Client: The target is ferrous iron transport protein A (FeoA) from Cellulomonas.
Target sequence: MDPVDPALAGVRAYLSHLDGCEVVVRTLSGREYTGPLSCLLSGNVVFVGPSGAAPCIRIDAVESVLLLRGQPGR
Starting binder, an antibody Fv with VH and VL: VH: QVQLKQSDAELVKPGASVKISCKASGYTSTDTYAHWVKQKPEQGLDWIGYIYPELGLTKYNEKFKDKVTLTADKSSSTASMHLNSLTSEDSAVYFCKRSLYYPQYWGQGTTLTVSS VL: DILMTQSHKFMSTSVGDRVSITCKASQDVYSYVAWYQQKPGRSPKVLIYSASTRYTGVPDRFTGSGSGTDFTLTISNVQSEDLTDYFCQQYLQSPLTFGVGTKLELK
Structures and binding effects alike are computed with a model, not measured at the bench. Residues are numbered sequentially along each chain. Is the variant with substitutions VH Y33H (CDR-H1) and VL D28H (CDR-L1) worse at binding than the parent?

Consultant: Yes, it is predicted to be far worse. In the parent, VH Y33 rests against target G52, A53 and A54 and hydrogen-bonds to the backbone of A54, while VL D28 forms a salt bridge with target R69. The model finds no reliable placement for the variant, so its contacts are unknown. Losing the negative charge opposite R69 may contribute, but the pair can't be separated. The parent stays.

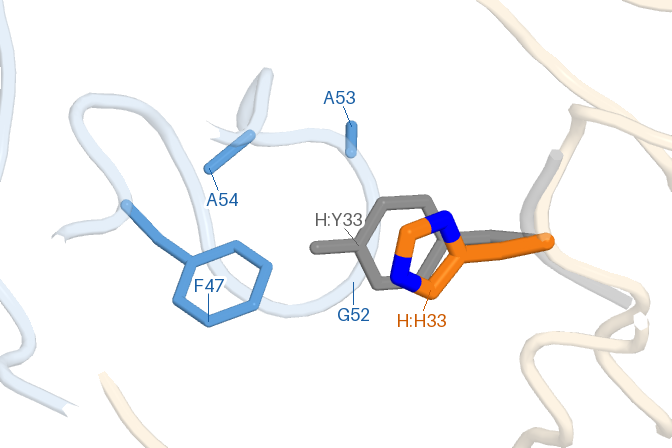
VH Y33H laid onto the earlier design's pose, with the old side chain gray, the new one orange, and target F47, G52, A53 and A54 blue. The close-ups each come from a single predicted structure, whose polar contacts are dashed; a bond that most other predictions lack is treated as absent in the text.

Client: My supervisor wants this checked: is the version with VL Y32G (CDR-L1) and VL S94P (CDR-L3) a better binder than the parent?

Consultant: No, it is predicted to be a much poorer one. VL Y32 hydrogen-bonds to target E22 and sits against E22 and P36; VL S94 hydrogen-bonds to target S51. No trustworthy pose emerges for the double variant. Glycine has no side chain to replace what tyrosine does at E22, which is a plausible cause, though the proline may share the blame. The parent is unchanged.

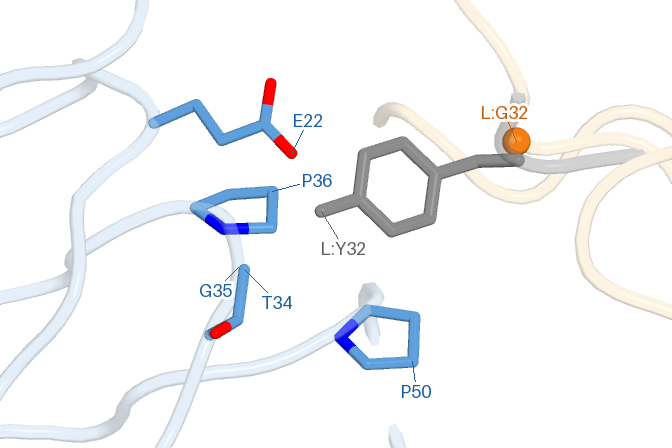
VL Y32G laid onto the earlier design's pose, near target E22, T34, G35, P36 and P50.

Client: Does VL S94G alone enhance binding of the binder to the target?

Consultant: Yes, predicted binding improves, and S94G becomes part of the parent. The serine's hydrogen bond to target S51 goes, leaving G94 only lightly in touch with S51. Elsewhere, VH Y101 gains a hydrogen bond to target R31, while VL Y32 loses its bond to target E22. Those exchanges don't clearly explain the gain; at most, they suggest that the serine's bond is dispensable.

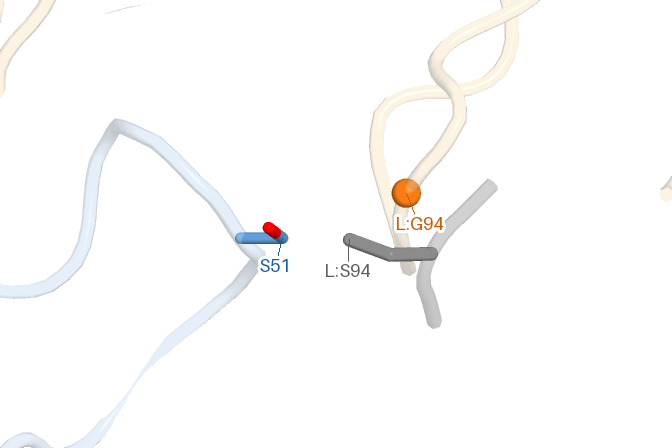
VL S94G beside target S51.

Client: Would VH Y50W and VH Y52W, both in CDR-H2, hurt the binder's grip on the target?

Consultant: Yes, the model expects them to weaken it severely. Parent Y50 lies against target G52, and Y52 against target F47 and C56. With both tryptophans in place, the complex has no dependable modelled pose. Tryptophan is aromatic too, but bulkier, so crowding is a reasonable inference; which position suffers more can't be told. Both tyrosines stay in the parent.

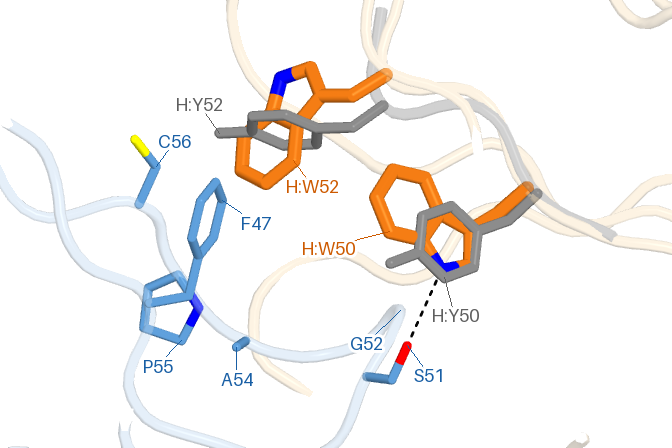
VH Y50W and Y52W, with target F47, S51, G52, A54, P55 and C56.

Client: Is the variant with VH H35S (CDR-H1) and VH Y52M (CDR-H2) worse at binding than the parent?

Consultant: Yes, far worse by prediction. Parent H35 touches target G52 and hydrogen-bonds to its backbone; Y52 covers target F47 and C56. The variant's pose is too uncertain to read new contacts from. Methionine is nonpolar but lacks tyrosine's aromatic ring, which may matter beside F47. The serine could be equally responsible, and the parent remains as it is.

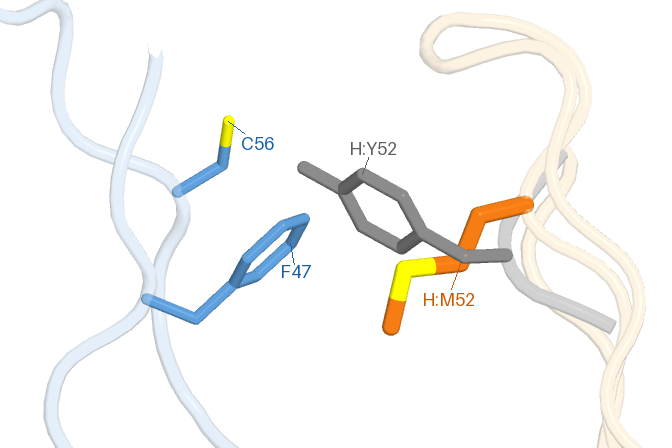
VH Y52M laid onto the earlier design's pose, near target F47 and C56.

Client: I've been asked to check another: is the version with VH Y101D, in CDR-H3, a better binder than the parent?

Consultant: No, it is predicted to be a poorer one. The parent's Y101 hydrogen-bonds to target R31, sits against target Y33 and P55, and pairs backbone to backbone with target A53. D101 forms a salt bridge with R31 and keeps the A53 pairing and P55 contact, but loses target Y33. VH Y33 also reaches target F47, and VH S99 gains a bond to the backbone of target G52. Apparently, the new charge pair doesn't make up for the missing aromatic ring. The substitution is dropped.

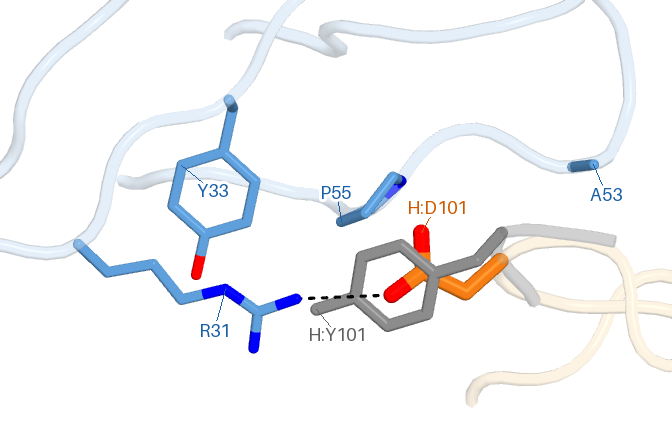
VH Y101D, with target R31, Y33, A53 and P55.

Client: Do VH Y50R (CDR-H2) and VL L96V (CDR-L3) enhance binding of the binder to the target?

Consultant: No, they are predicted to reduce it sharply. Y50 lies against target G52, while L96 has only a marginal contact with target S51. The model can't settle how the variant sits. Arginine brings a positive charge where the parent has an aromatic ring, a likely problem, but L96V isn't tested separately. The parent holds.

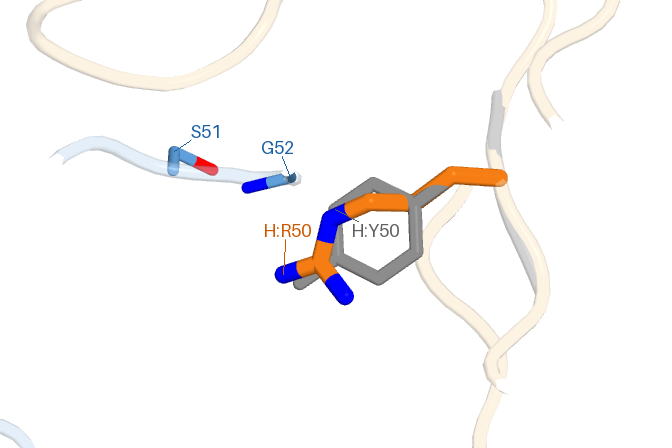
VH Y50R laid onto the earlier design's pose, near target S51 and G52.

Client: Would VH Y52L (CDR-H2) and VH S99F (CDR-H3) hurt the binder's grip on the target?

Consultant: Yes, a large loss is predicted. Y52 rests on target F47 and C56; S99 just brushes target G52 and A53. The variant yields no pose worth interpreting. Leucine is nonpolar but not aromatic, and phenylalanine is much larger than the serine it replaces, so either change could be at fault. Neither is carried forward.

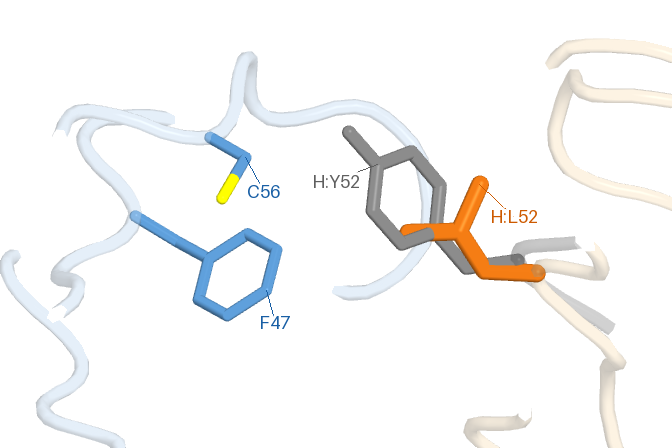
VH Y52L, with target F47 and C56.

Client: Is the VH L55I variant, changed in CDR-H2, worse at binding than the parent?

Consultant: Yes, it is predicted to be far worse, even though the side chain is still nonpolar and about the same size. L55 loosely borders target L40, V45, F47 and C56; I55 sits more firmly against F47. VH Y102 gains contact with target P50, and VL Y32 recovers its hydrogen bond and contact with target E22 but leaves P50. VL L92 loses its backbone pairing with target S51. These contacts don't account for so large a drop. The parent keeps L55.

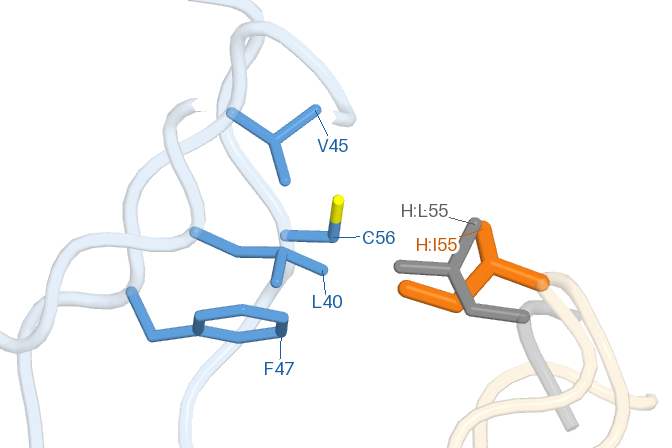
VH L55I, with target L40, V45, F47 and C56.

Client: Another to verify: is the version with VH L100K (CDR-H3) and VL L92Y (CDR-L3) a better binder than the parent?

Consultant: No, the prediction is a far poorer one. L100 sits against target P55, and L92 pairs backbone to backbone with target S51. Neither contact can be followed, because the variant's pose is unreliable. Lysine's charge is probably a poor match for nonpolar P55, though the contribution of L92Y is unknown. Both leucines stay.

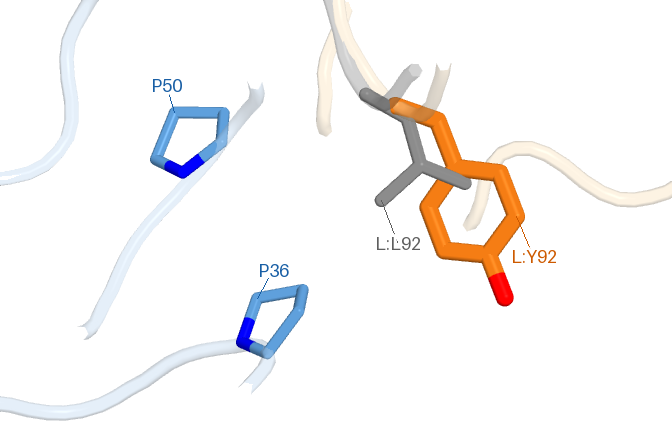
VL L92Y laid onto the earlier design's pose, near target P36 and P50.

Client: Do VL Y30R (CDR-L1) and VL Y91V (CDR-L3) enhance binding of the binder to the target?

Consultant: No, predicted binding is essentially unaltered. Y30 lies against target E22 and R69; R30 forms a salt bridge with E22, bonds to the backbone of target G20 and still touches R69. V91 keeps Y91's contact with target P50 and its backbone pairing with target S51. VH S99 gains a bond to the backbone of G52, and VL Y32 regains E22, but VH Y101 loses R31 and VL L92 loses S51. Gains and losses may roughly cancel. The parent is retained.

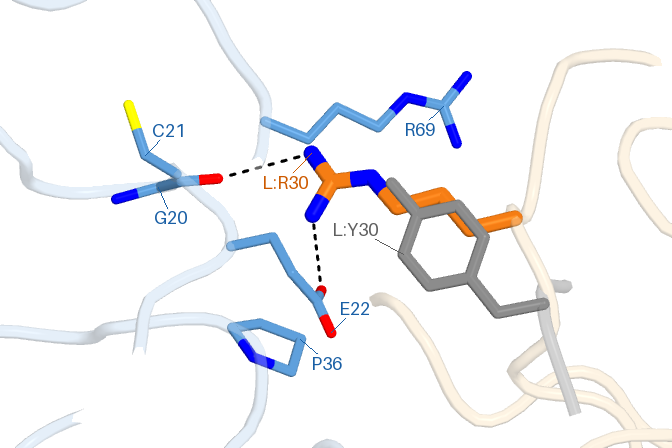
VL Y30R, with target G20, C21, E22, P36 and R69.

Client: Would VH Y50A, in CDR-H2, hurt the binder's grip on the target?

Consultant: Yes, it is predicted to weaken binding greatly. Y50's contact is with target G52, and the alanine variant has no credible modelled pose. This substitution stands alone, so the loss belongs to position 50. Alanine removes the aromatic ring and most of the side chain, the likeliest reason. Y50 remains in the parent.

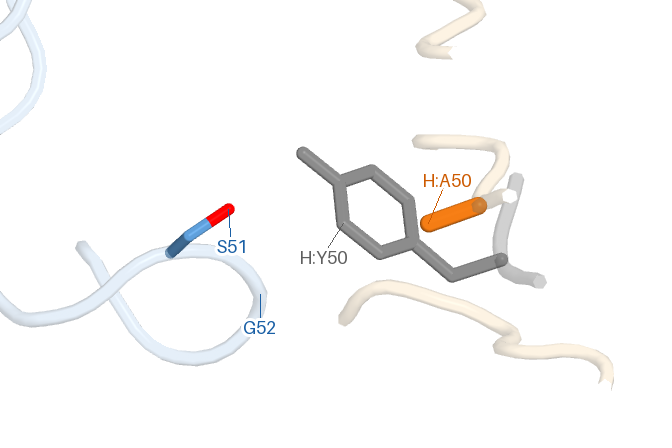
VH Y50A, with target S51 and G52.

Client: Is the variant with VH T32G (CDR-H1) and VL Y91Q (CDR-L3) worse at binding than the parent?

Consultant: No, the two are predicted to be comparable. Position 32 has no lasting target contact before or after. Q91 gives up Y91's contact with target P50 but keeps the backbone pairing with S51, which doesn't depend directly on the side chain. As with Y30R and Y91V, VH S99 gains G52 and VL Y32 regains E22, while VH Y101 loses R31 and VL L92 loses S51. The parent is kept.

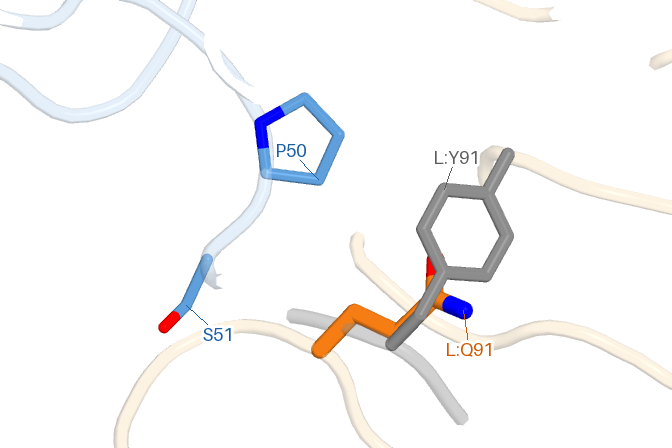
VL Y91Q, with target P50 and S51.

Client: My supervisor also asks about CDR-L3: is the version with VL Y91S and VL Q93H a better binder than the parent?

Consultant: Yes, it is predicted to be the better binder, and both substitutions join S94G in the parent. S91 drops the contact with target P50 but retains the backbone pairing with S51; position 93 stays at the edge of S51. VH L55 now sits against target F47, and VH Y101 bonds to the backbone of target T34 and touches G49. Y101's bond to R31 and L92's pairing with S51 are lost. The new VH contacts may outweigh those losses, but credit can't be divided between the two changes.

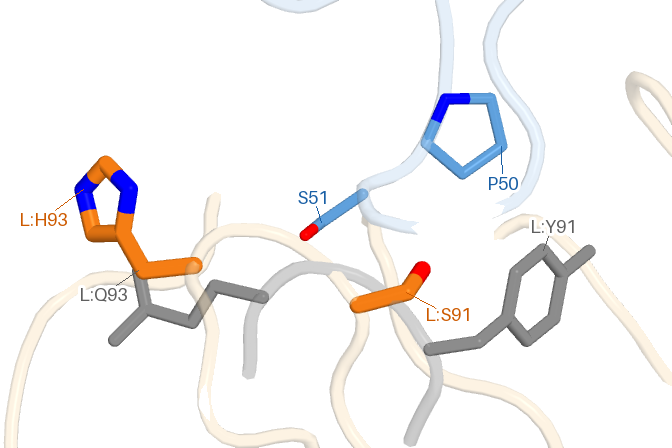
VL Y91S and Q93H, with target P50 and S51.

Client: Do VH Y33F (CDR-H1) and VH L57D (CDR-H2) enhance binding of the binder to the target?

Consultant: No, they are predicted to reduce it. F33 stays against target G52 and A53 and adds F47, but loses A54 and the hydrogen bond to its backbone. Position 57 moves from target F47 to L40, where aspartate's charge probably sits poorly beside a nonpolar residue. VH L55 also leaves F47, and Y101 loses its T34 bond and G49 contact. The effects can't be assigned separately, and the parent stands.

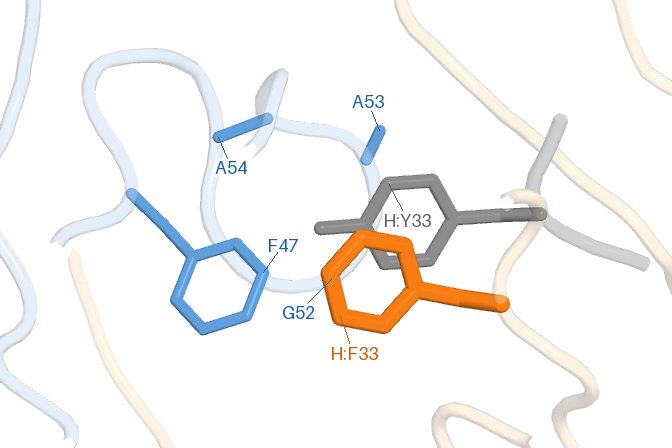
VH Y33F, with target F47, G52, A53 and A54.

Client: Would VL S91D and VL G94S, both in CDR-L3, hurt the binder's grip on the target?

Consultant: Yes, weaker binding is predicted. D91 keeps the backbone pairing with target S51 and adds contact with P50. S94 loses the hydrogen bond that G94's backbone makes to S51, and VH Y101 loses G49. Returning serine to 94 undoes a change that is favorable by itself, which fits the result, but aspartate's part is unresolved. S91 and G94 remain.

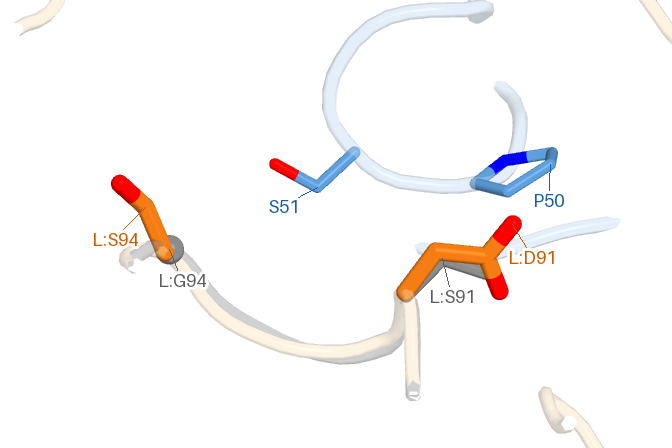
VL S91D and G94S, with target P50 and S51.

Client: Is the variant with VH L57I (CDR-H2) and VL Y32I (CDR-L1) worse at binding than the parent?

Consultant: Yes, it is predicted to be far worse. L57 sits against target F47. Y32 hydrogen-bonds to target E22 and also meets G35, P36 and P50. The variant can't be placed with confidence. Isoleucine's side chain can't hydrogen-bond to E22, a probable handicap, though L57I may add to the loss. The parent is unchanged.

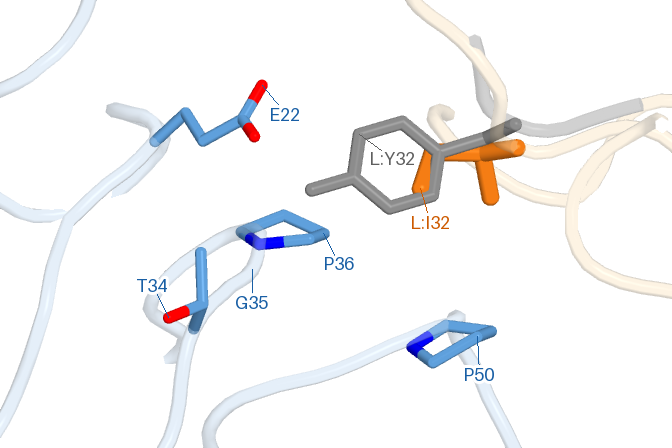
VL Y32I, with target E22, T34, G35, P36 and P50.

Client: One more pair to check: is the version with VH T30D (CDR-H1) and VH P103E (CDR-H3) a better binder than the parent?

Consultant: Yes, it is predicted to be better, and both substitutions are adopted. Neither position has a steady target contact before or after, and VH L55 even loses its contact with target F47. Both changes add negative charge, but the contacts don't explain the gain or show which one matters.

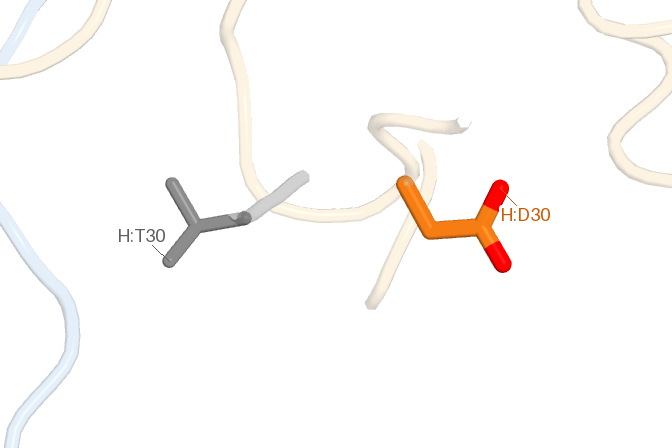
VH T30D, with the old binder laid onto the new pose and no target residue close enough to be drawn.

Client: Which design is the overall best, and what does it carry?

Consultant: The last parent is, with VH T30D and P103E plus VL Y91S, Q93H and S94G. It is predicted to bind far better than the starting design.
Final binder: VH: QVQLKQSDAELVKPGASVKISCKASGYTSDDTYAHWVKQKPEQGLDWIGYIYPELGLTKYNEKFKDKVTLTADKSSSTASMHLNSLTSEDSAVYFCKRSLYYEQYWGQGTTLTVSS VL: DILMTQSHKFMSTSVGDRVSITCKASQDVYSYVAWYQQKPGRSPKVLIYSASTRYTGVPDRFTGSGSGTDFTLTISNVQSEDLTDYFCQQSLHGPLTFGVGTKLELK

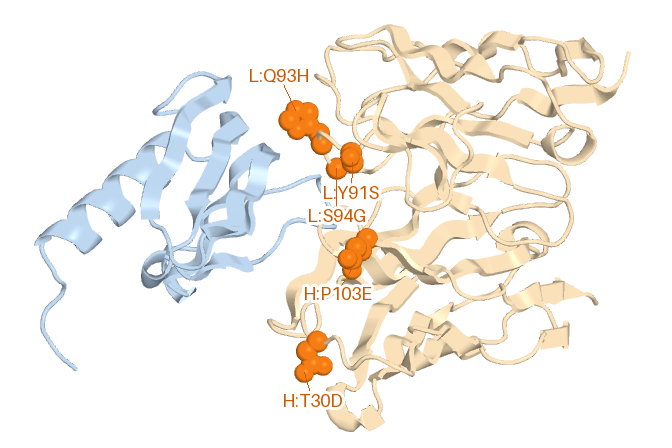
The whole final complex, with the target pale blue, the binder pale orange, and side chains that differ from the start shown as orange spheres.

Client: What does this target want from a binder?

Consultant: The predictions favor a VH surface rich in tyrosine against the target's G49–P55 loop and neighboring F47 and C56. Y50 is the clearest case: alanine alone is heavily penalized, and tryptophan and arginine fail in pairs. Y101 should keep its aromatic ring, since aspartate alone is worse despite its salt bridge. L55 should stay leucine, for reasons the contacts don't show. Y52 also looks important: tryptophan, methionine and leucine all do badly there, though always with a partner change. Y33, H35, L57 and L100 are best kept on similar but less certain grounds.

On VL, Y32 appears to need both its ring and its polar group near target E22; glycine and isoleucine fail, again in pairs. Position 30 seems more forgiving, as arginine is tolerated alongside Y91V. Position 91 holds S51 through its backbone, so its side chain can vary: valine and glutamine are neutral in their pairs, and serine is favored together with Q93H. At 94, glycine is favored on its own evidence, and proline is a doubtful choice. Avoid bulk or charge in place of the VH tyrosines, and charge beside the nonpolar patches. The gain from T30D and P103E is a reminder that positions away from the contacts can matter too.